# Fitting a minibinder to a bacterial branching enzyme

An arginine sits on a strand of our target, a bacterial 1,4-alpha-glucan branching enzyme, offering a positive charge and hydrogen bond donors amid hydrophobic side chains and polar loops. Here we compare variants of an 88-residue helical minibinder at that site.

Target sequence: MSQSQTTTNHDEIRKWAEERQGRPAVVRTKGEGGILRIDFGEPEEAFDPIDWDEFFRIFDENDLAFLYQAKTSDGKSSRFNKFVERDRKG

Starting binder: NNGGVSPKEARIIKAILRQVVDQFEDVFKHSPLARHVRRLMELIDAFSPRMLKALLRFYLSPEFAGLGPEALLKAMLARAEEIARRNQ

Predicted complex (target, then binder):
């Protein structure tokens, strides 16, 4: 499998997403608050578009990190990503 | 009690889970794990709103933070199979 990476760098995340035609979005469900998503391709009606400033405000406020894959095992661009809790530095 | 999952909420949850499955399809299309992805997709397509919410809560759980794509797929499939068995 291709290697996954984790980052909290905003420019790195934005560049990764935009290179893949990804746009920042949020999804709100009952009791869970905002769930950050990157919306790829045709707009998903269930995802609420936001700008990157608000995306990263939510990202930082919730102490998130971005787990992502640059390329699949066959060398193509990957859209795999997940928001995870930041590791504590001890 | 219907588990508190409205039709609108169920559509949103399914949209998130289908995006996750689409990403797995991309990663594993040339892998023996492609059949695991197909099985997960079949389960999600058949899930009730309550079952969809249970799987989403699992996906969002910090307990599984940091898993790479293969480990995450296997964990999600195992959980989805458990949910399906419980509701037979």
């Amino acid at each position: 499998m291709s290697q996954s990476q984790t980052t909290t760098n905003h420019d790195e995340i934005r560049k990764w997403a935009e290179e893949r035609q990804g746009r920042p979005a949020v999804v709100r469900t009952k009791g869970e608050g905002g769930i950050l998503r990157i919306d790829f391709g045709e707009p998903e009606e269930a995802f609420d578009p936001i700008d990157w400033d608000e995306f990263f405000r939510i990202f930082d406020e919730n102490d998130l990190a971005f787990l992502y894959q640059a390329k699949t095992s066959d060398g193509k661009s990957s859209r795999f990503n997940k928001f995870v809790e930041r590791d504590r530095k001890g | 009690n219907n588990g508190g999952v409205s039709p609108k909420e169920a559509r949103i949850i399914k949209a998130i889970l289908r995006q996750v499955v689409d990403q797995f399809e991309d990663v594993f299309k040339h892998s023996p794990l492609a059949r695991h992805v197909r099985r997960l997709m079949e389960l999600i397509d058949a899930f009730s709103p309550r079952m969809l919410k249970a799987l989403l809560r699992f996906y969002l759980s910090p307990e599984f933070a940091g898993l790479g794509p293969e480990a995450l797929l296997k964990a999600m499939l195992a959980r989805a199979e458990e949910i399906a068995r419980r509701n037979q």

Structures and outcomes alike are computed rather than measured, so read every effect on binding as a prediction.

At the start, binder Q19 in helix 1 hydrogen bonds to that arginine, target R37. Binder helix 3 meets target E32, I35 and K82, while binder F24, P69 and L72 gather around target F80. Each step mutates the running best, initially the starting binder.

## Step 1: E9D/K53R

Q: Would you expect E9D/K53R to help this binder engage the target?

A: Yes, it should help. In binder helix 1, E9 only grazes target T29 and K30, whereas the shorter D9 rests against T29 and hydrogen bonds to the K30 backbone. Binder I12 also gains contact with target T29. In helix 3, position 53 trades a faint touch on target K30 for one on E32. The contacts suggest D9 matters more, but neither mutation is tested alone. Both carry forward.

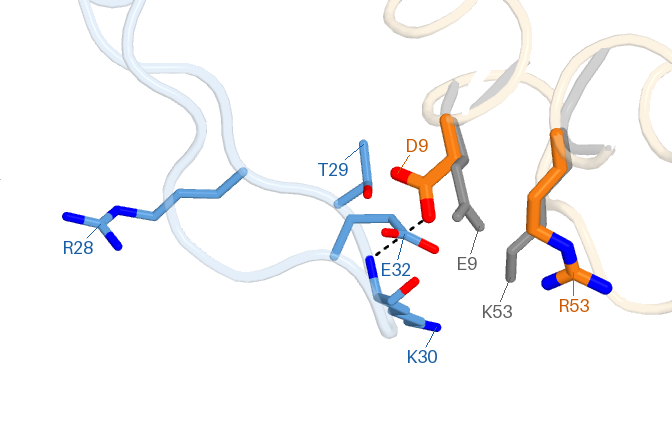
E9D/K53R near target T29, K30 and E32, with old side chains gray, new ones orange and target residues blue. Only one of the repeated predictions is pictured each time, with dashes for its possible hydrogen bonds; the text follows the consensus of the predictions, so the two can differ.

## Step 2: V20R

Q: Is this a worse binder after V20R than the running best, as modeled?

A: Yes, it is predicted to bind far worse. Binder V20 in helix 1 lightly touches target R37, and the arginine variant cannot be placed reliably on the target. A long, positive side chain beside R37 plausibly brings both crowding and repulsion. V20 stays.

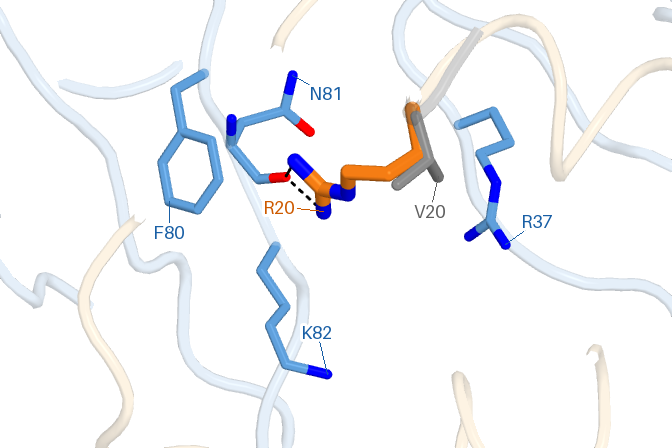
V20R beside target R37, F80, N81 and K82.

## Step 3: Q19L/R57F

Q: What do you predict Q19L/R57F does to target engagement?

A: Probably much weaker engagement. Binder Q19 hydrogen bonds to target R37 and the I38 backbone and leans on F47, while binder R57 in helix 3 forms a salt bridge with target E32. The variant has no dependable bound structure. Neither hydrophobic replacement can supply those polar interactions, a likely cause, though their effects cannot be separated. Both are dropped.

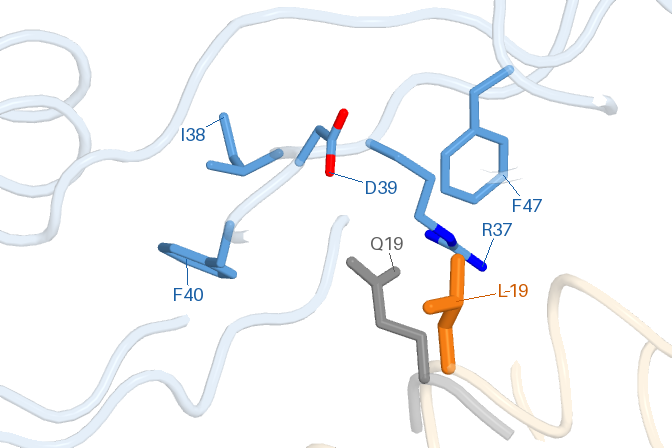
Q19L among target R37, I38, F40 and F47.

## Step 4: R57I/L60P

Q: Does R57I/L60P give better predicted affinity than the running best has?

A: No, predicted affinity is far poorer. In the running best, binder R57 pairs with target E32 and binder L60 lies against target I35. The mutant yields no convincing complex. Isoleucine removes the charge, and proline may distort helix 3 because it lacks a backbone NH. Either could be responsible, and neither is kept.

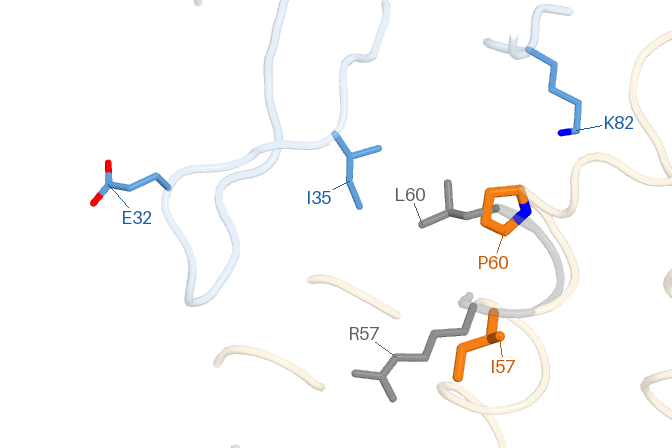
R57I/L60P with target E32, I35 and K82.

## Step 5: D26N

Q: Would the D26N variant outcompete the running best for the target?

A: Yes, it is predicted to. Binder D26 in helix 1 merely brushes target T72 and R79. N26 settles against target S78 and R79 and hydrogen bonds to the backbone of S77 and R79, although binder I16 loses contact with target R37.

Asparagine is about the size of aspartate, but its neutral amide can donate hydrogen bonds as well as accept them. That probably suits the exposed backbone of this loop. D26N joins the running best.

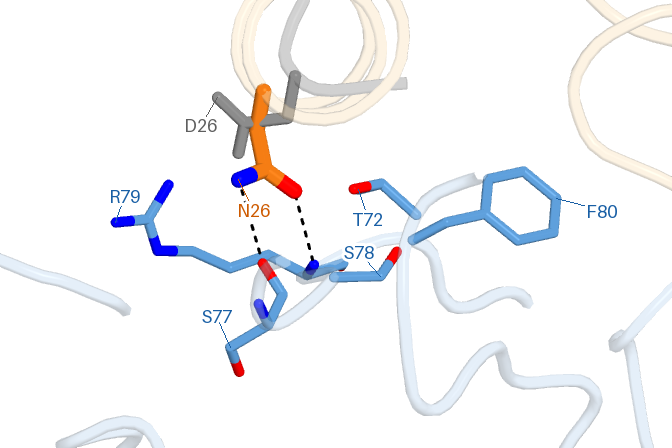
D26N alongside target T72, S77, S78 and R79.

## Step 6: Q19W/Y59D

Q: May I ask whether Q19W/Y59D is bad news for binding?

A: Yes, the prediction is very bad news. Binder Y59 in helix 3 lies along target K82 and hydrogen bonds to it through its own backbone, while binder Q19 bonds to target R37 and I38. With both replaced, no trustworthy binding arrangement emerges. Tryptophan may be too bulky for the glutamine's place, and aspartate lacks tyrosine's broad packing surface. The pair is set aside.

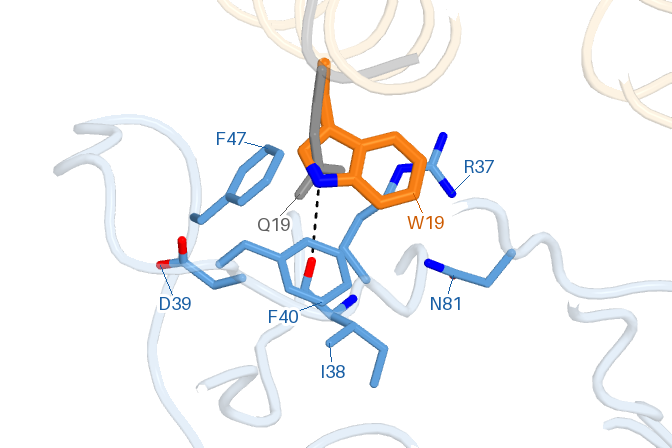
Q19W near target R37, I38, F47 and N81.

## Step 7: V27Y/H30K

Q: Would you expect V27Y/H30K to help engagement?

A: No, it should hinder it. Binder V27 in helix 1 contacts target T72. Y27 keeps that contact, reaches target Q69 and S73, and adds backbone hydrogen bonding with S73. Binder loop position 30 skims target D74 as either histidine or lysine. The added contacts do not explain the decline, and the running best stands.

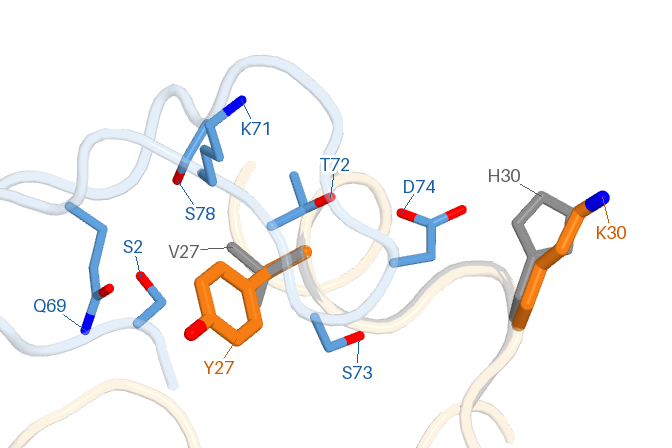
V27Y/H30K with target Q69, T72, S73 and D74.

## Step 8: P69M

Q: Is the binder expected to be worse after P69M than the running best?

A: Yes, its modeled binding is far worse. Binder P69 in helix 4 sits against target F80. M69 still does, and also reaches target Q69. Elsewhere, binder I16 regains target R37, but binder N26 loses its hydrogen bond to the target S77 backbone. The longer side chain may disturb how that loop is seated, or proline may help shape helix 4. P69 stays.

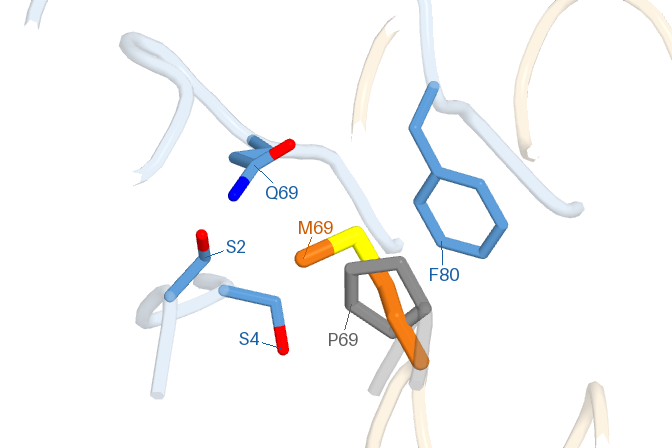
P69M near target S4, Q69 and F80.

## Step 9: I16W/V27F

Q: What consequence would you predict for engagement after I16W/V27F?

A: Probably a large weakening. In binder helix 1, I16 touches target V27 and F47, whereas W16 touches target V27 and R37. Binder F27 adds target Q69 and S73 to its T72 contact, much as tyrosine does, and binder P62 loses target E85. Both variants with an aromatic at binder position 27 rank lower, hinting that bulk is unwelcome there, but each carries another mutation. Neither change is kept.

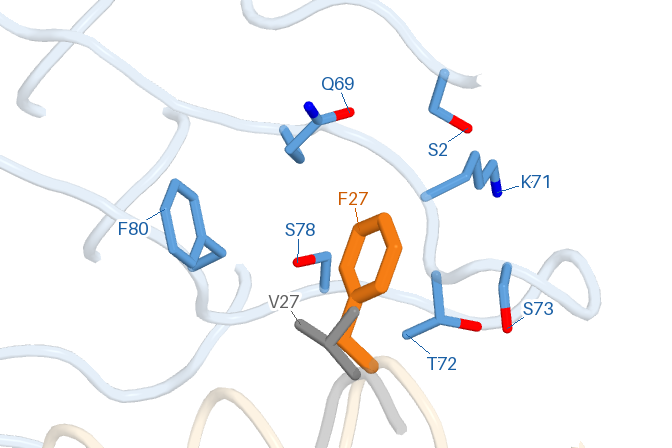
V27F beside target Q69, T72 and S73.

## Step 10: H30L/P69W

Q: Does H30L/P69W improve computed affinity over the running best?

A: No, computed affinity is much poorer. Binder L30, like the histidine, hardly meets target D74. Binder W69 keeps target F80, adds L67 and hydrogen bonds to S4, yet binder N26 again loses its bond to target S77. The echo of P69M suggests that a large residue at position 69 compromises the neighboring fit, though H30L may contribute. Both are discarded.

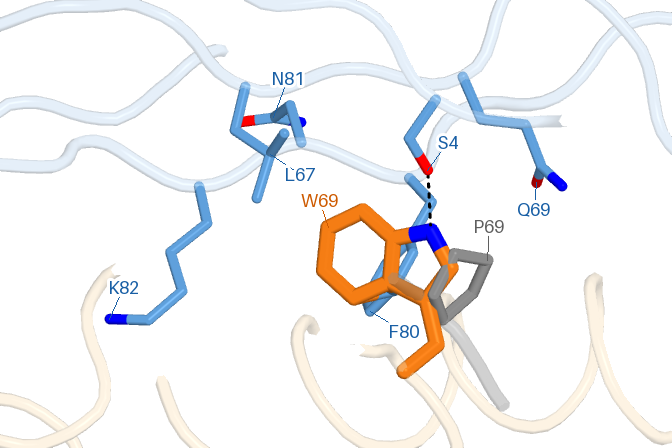
P69W among target S4, L67, Q69 and F80.

## Step 11: V20A

Q: Would the V20A variant beat the running best to the target?

A: No, it is predicted to lose by a wide margin. Binder V20 makes only glancing contact with target R37, and A20 has no consistent target partner. So small a loss hardly explains the result. Since arginine also fares badly, valine may provide the size and hydrophobicity needed to support nearby interface residues. It remains in place.

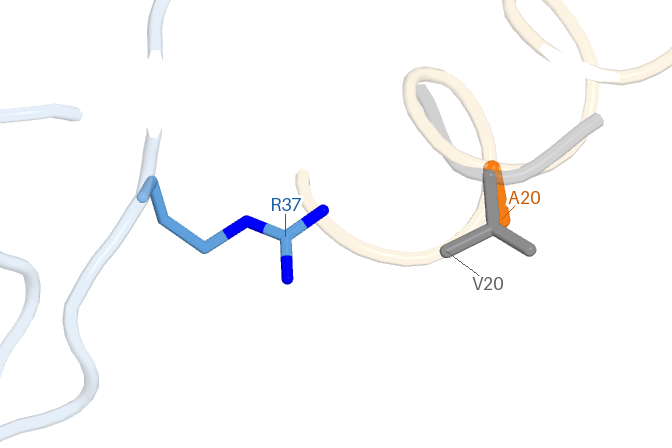
V20A next to target R37.

## Step 12: Y59W

Q: If you don't mind my asking, is Y59W bad news for binding?

A: Yes, predicted binding falls sharply. Binder W59 preserves the tyrosine's packing and backbone hydrogen bond with target K82 and adds contact with F80. Binder I16, R57 and F64 also gain packing against target R37, E32 and K82, respectively. These gains leave the drop unexplained, though the larger ring or missing hydroxyl could matter. Y59 is retained.

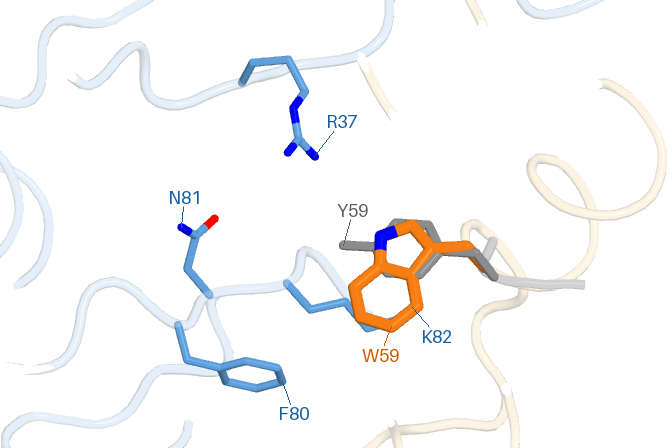
Y59W with target R37, F80, N81 and K82.

## Step 13: Y59K

Q: Should we expect Y59K to help the binder engage?

A: No, it should hinder engagement severely. Where binder Y59 lays a ring against target K82, the lysine variant finds no reliable position on the target. Losing the ring and putting a positive charge near target K82 and R37 are both plausible costs. Given the tryptophan result, the preference seems to be for tyrosine in particular, and it stays.

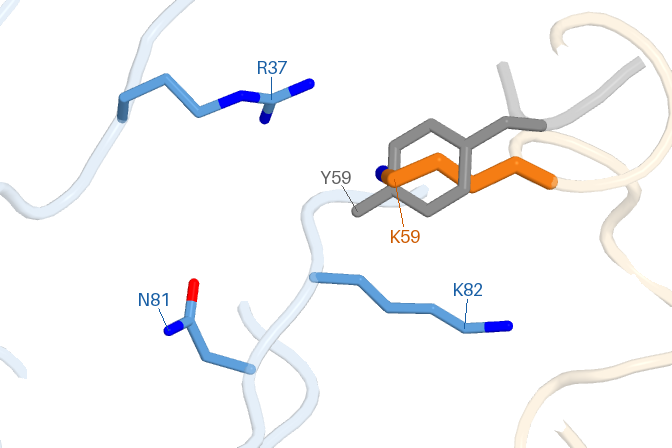
Y59K near target R37, N81 and K82.

## Step 14: N26Q/Y59W

Q: Does N26Q/Y59W make a worse predicted binder than the running best?

A: Yes, it is expected to bind worse. Binder Q26 keeps the hydrogen bonds to the target S77 and R79 backbone, but its packing shifts from S78 and R79 to T72 and S78. Binder W59 holds on to target K82, while binder A15 loses target E44. The setback is milder than with Y59W alone, so glutamine is not clearly harmful and may partly compensate. Neither mutation carries forward.

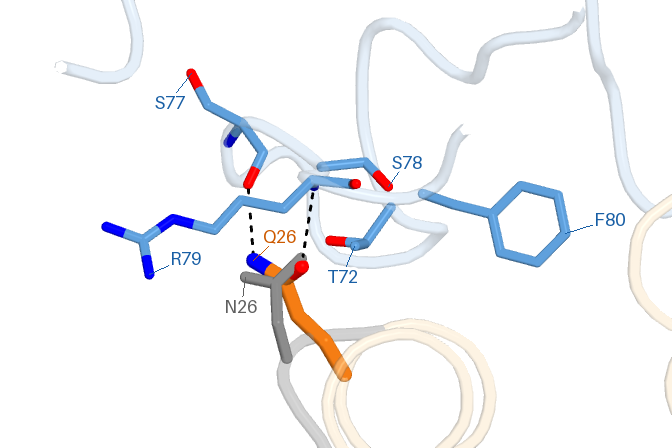
N26Q alongside target T72, S77, S78 and R79.

## Step 15: N26F/P69A

Q: How do you predict N26F/P69A affects target engagement?

A: Probably weaker engagement. Binder F26 rests on target T72 and K76, giving up the asparagine's hydrogen bonds to the loop backbone. Binder A69 still touches target F80, as proline does. The missing hydrogen bonds are a reasonable explanation, although replacing proline may also cost something. The running best is unchanged.

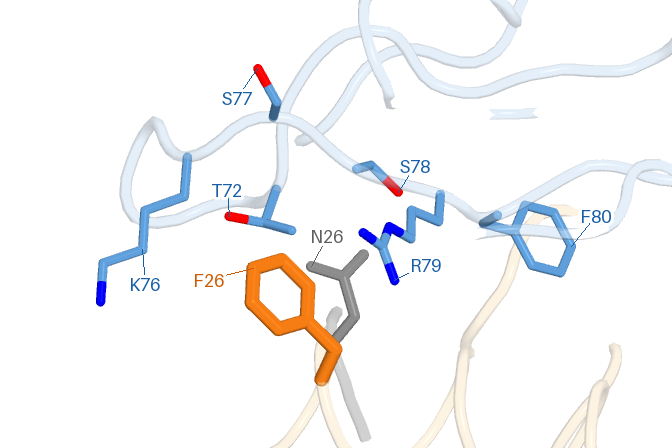
N26F beside target T72, K76, S77 and R79.

## Step 16: I12A/Q23E

Q: Does I12A/Q23E give better modeled affinity than the running best has?

A: Yes, modeled affinity is better. In binder helix 1, Q23 lies against target R79 and F80. E23 forms a salt bridge with target R37, hydrogen bonds to N81, and nestles against F40 and R79. Binder I12 contacts target V27 and T29, which the smaller A12 only grazes. Meanwhile, binder D9 gains a hydrogen bond to the target G31 backbone, and binder I16 gains target I35 while losing F47.

Pairing a carboxylate with R37 is an appealing explanation, but alanine might also let the helix settle differently. The two mutations carry forward together.

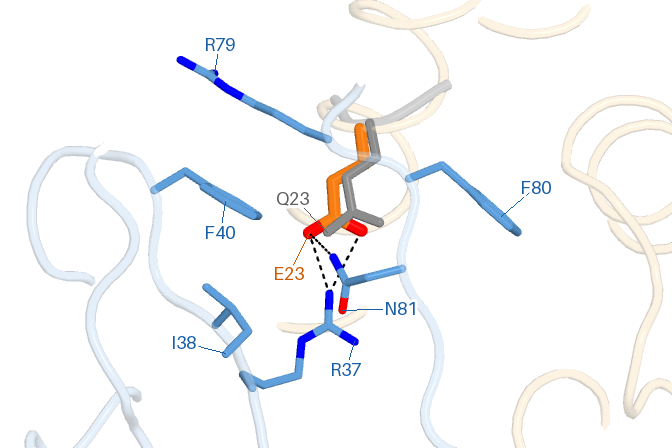
Q23E among target R37, F40, R79 and N81.

## Step 17: A15I/L56K

Q: Would the A15I/L56K variant outcompete the running best?

A: No, it is expected to lose heavily. Binder A15 in helix 1 sits at the fringe of target E44, A46 and F47, and binder L56 in helix 3 just reaches target E32 and I35. The variant gives no credible complex to inspect. Isoleucine may crowd the target loop, or lysine may bring charge where leucine supports hydrophobic packing. Both are dropped.

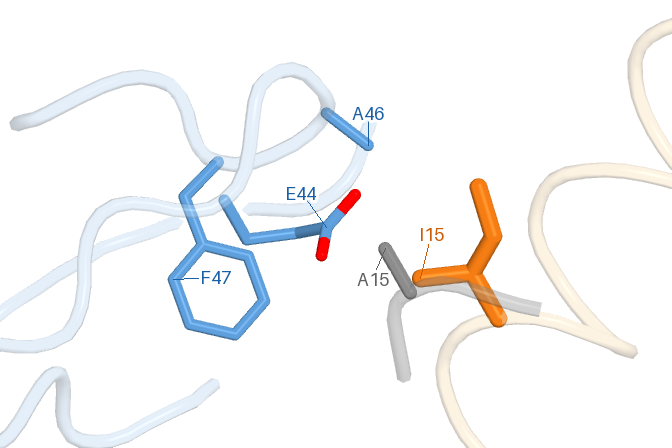
A15I near target E44, A46 and F47.

## Step 18: R53V

Q: Might I ask whether R53V is bad news for binding?

A: No, the prediction is neither good nor bad. Binder R53 in helix 3 rests against target E32, while V53 scarcely reaches it. That contact appears dispensable, perhaps because binder R57 supplies the salt bridge to E32. With no clear gain, R53 stays.

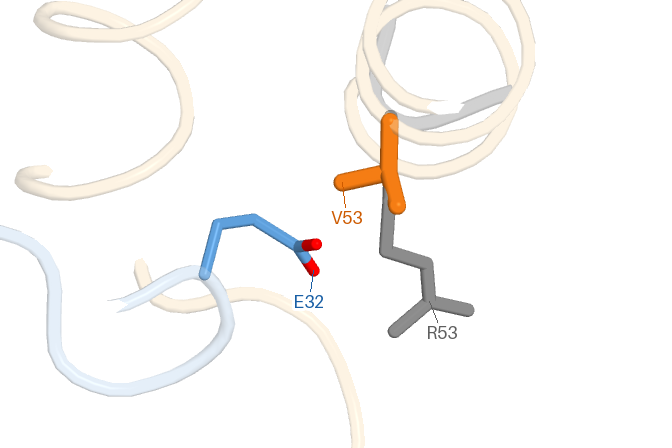
R53V next to target E32.

## The overall best design

The design from step 16 is the overall best. It carries E9D/I12A/Q23E/D26N/K53R, has a confidently modeled interface, and is predicted to bind far better than the start.

Final binder: NNGGVSPKDARAIKAILRQVVDEFENVFKHSPLARHVRRLMELIDAFSPRMLRALLRFYLSPEFAGLGPEALLKAMLARAEEIARRNQ

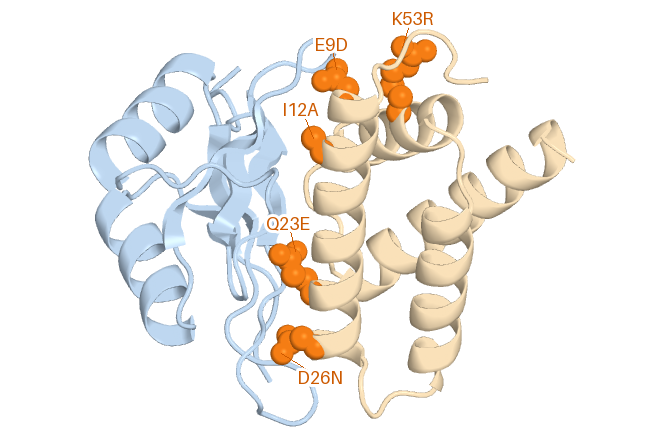
The whole final complex, with the target pale blue, the binder pale orange and side chains that differ from the start as orange spheres.

## What this target wants from a binder

The predictions favor a helix 1 with well-matched polar side chains. Around target R37, that means an amide at binder position 19 and a carboxylate at 23. Toward the loops, it means a short acid at binder position 9 for the target K30 and G31 backbone, and a neutral amide at 26 for the S77 and R79 backbone. Of these, only the benefit of N26 is isolated by a single mutation.

The favored designs also keep binder I16 against target V27, binder Y59 against target K82, and binder F24, P69 and L72 around target F80. In the best design, Y59 hydrogen bonds to target R37 as well. Single mutations argue for keeping valine at binder position 20, tyrosine at 59 and proline at 69. Binder R57 provides a positive partner for target E32, while position 53 tolerates valine.

The predictions discourage positive charge near target R37 and K82, and bulky residues at binder position 69. With less certainty, because those mutations come in pairs, they also discourage hydrophobic replacements at binder positions 19, 26 and 57, aromatics at 16 and 27, and proline within helix 3. Extra contact alone is a poor guide here, since several larger side chains touch more of the target in variants predicted to bind less well.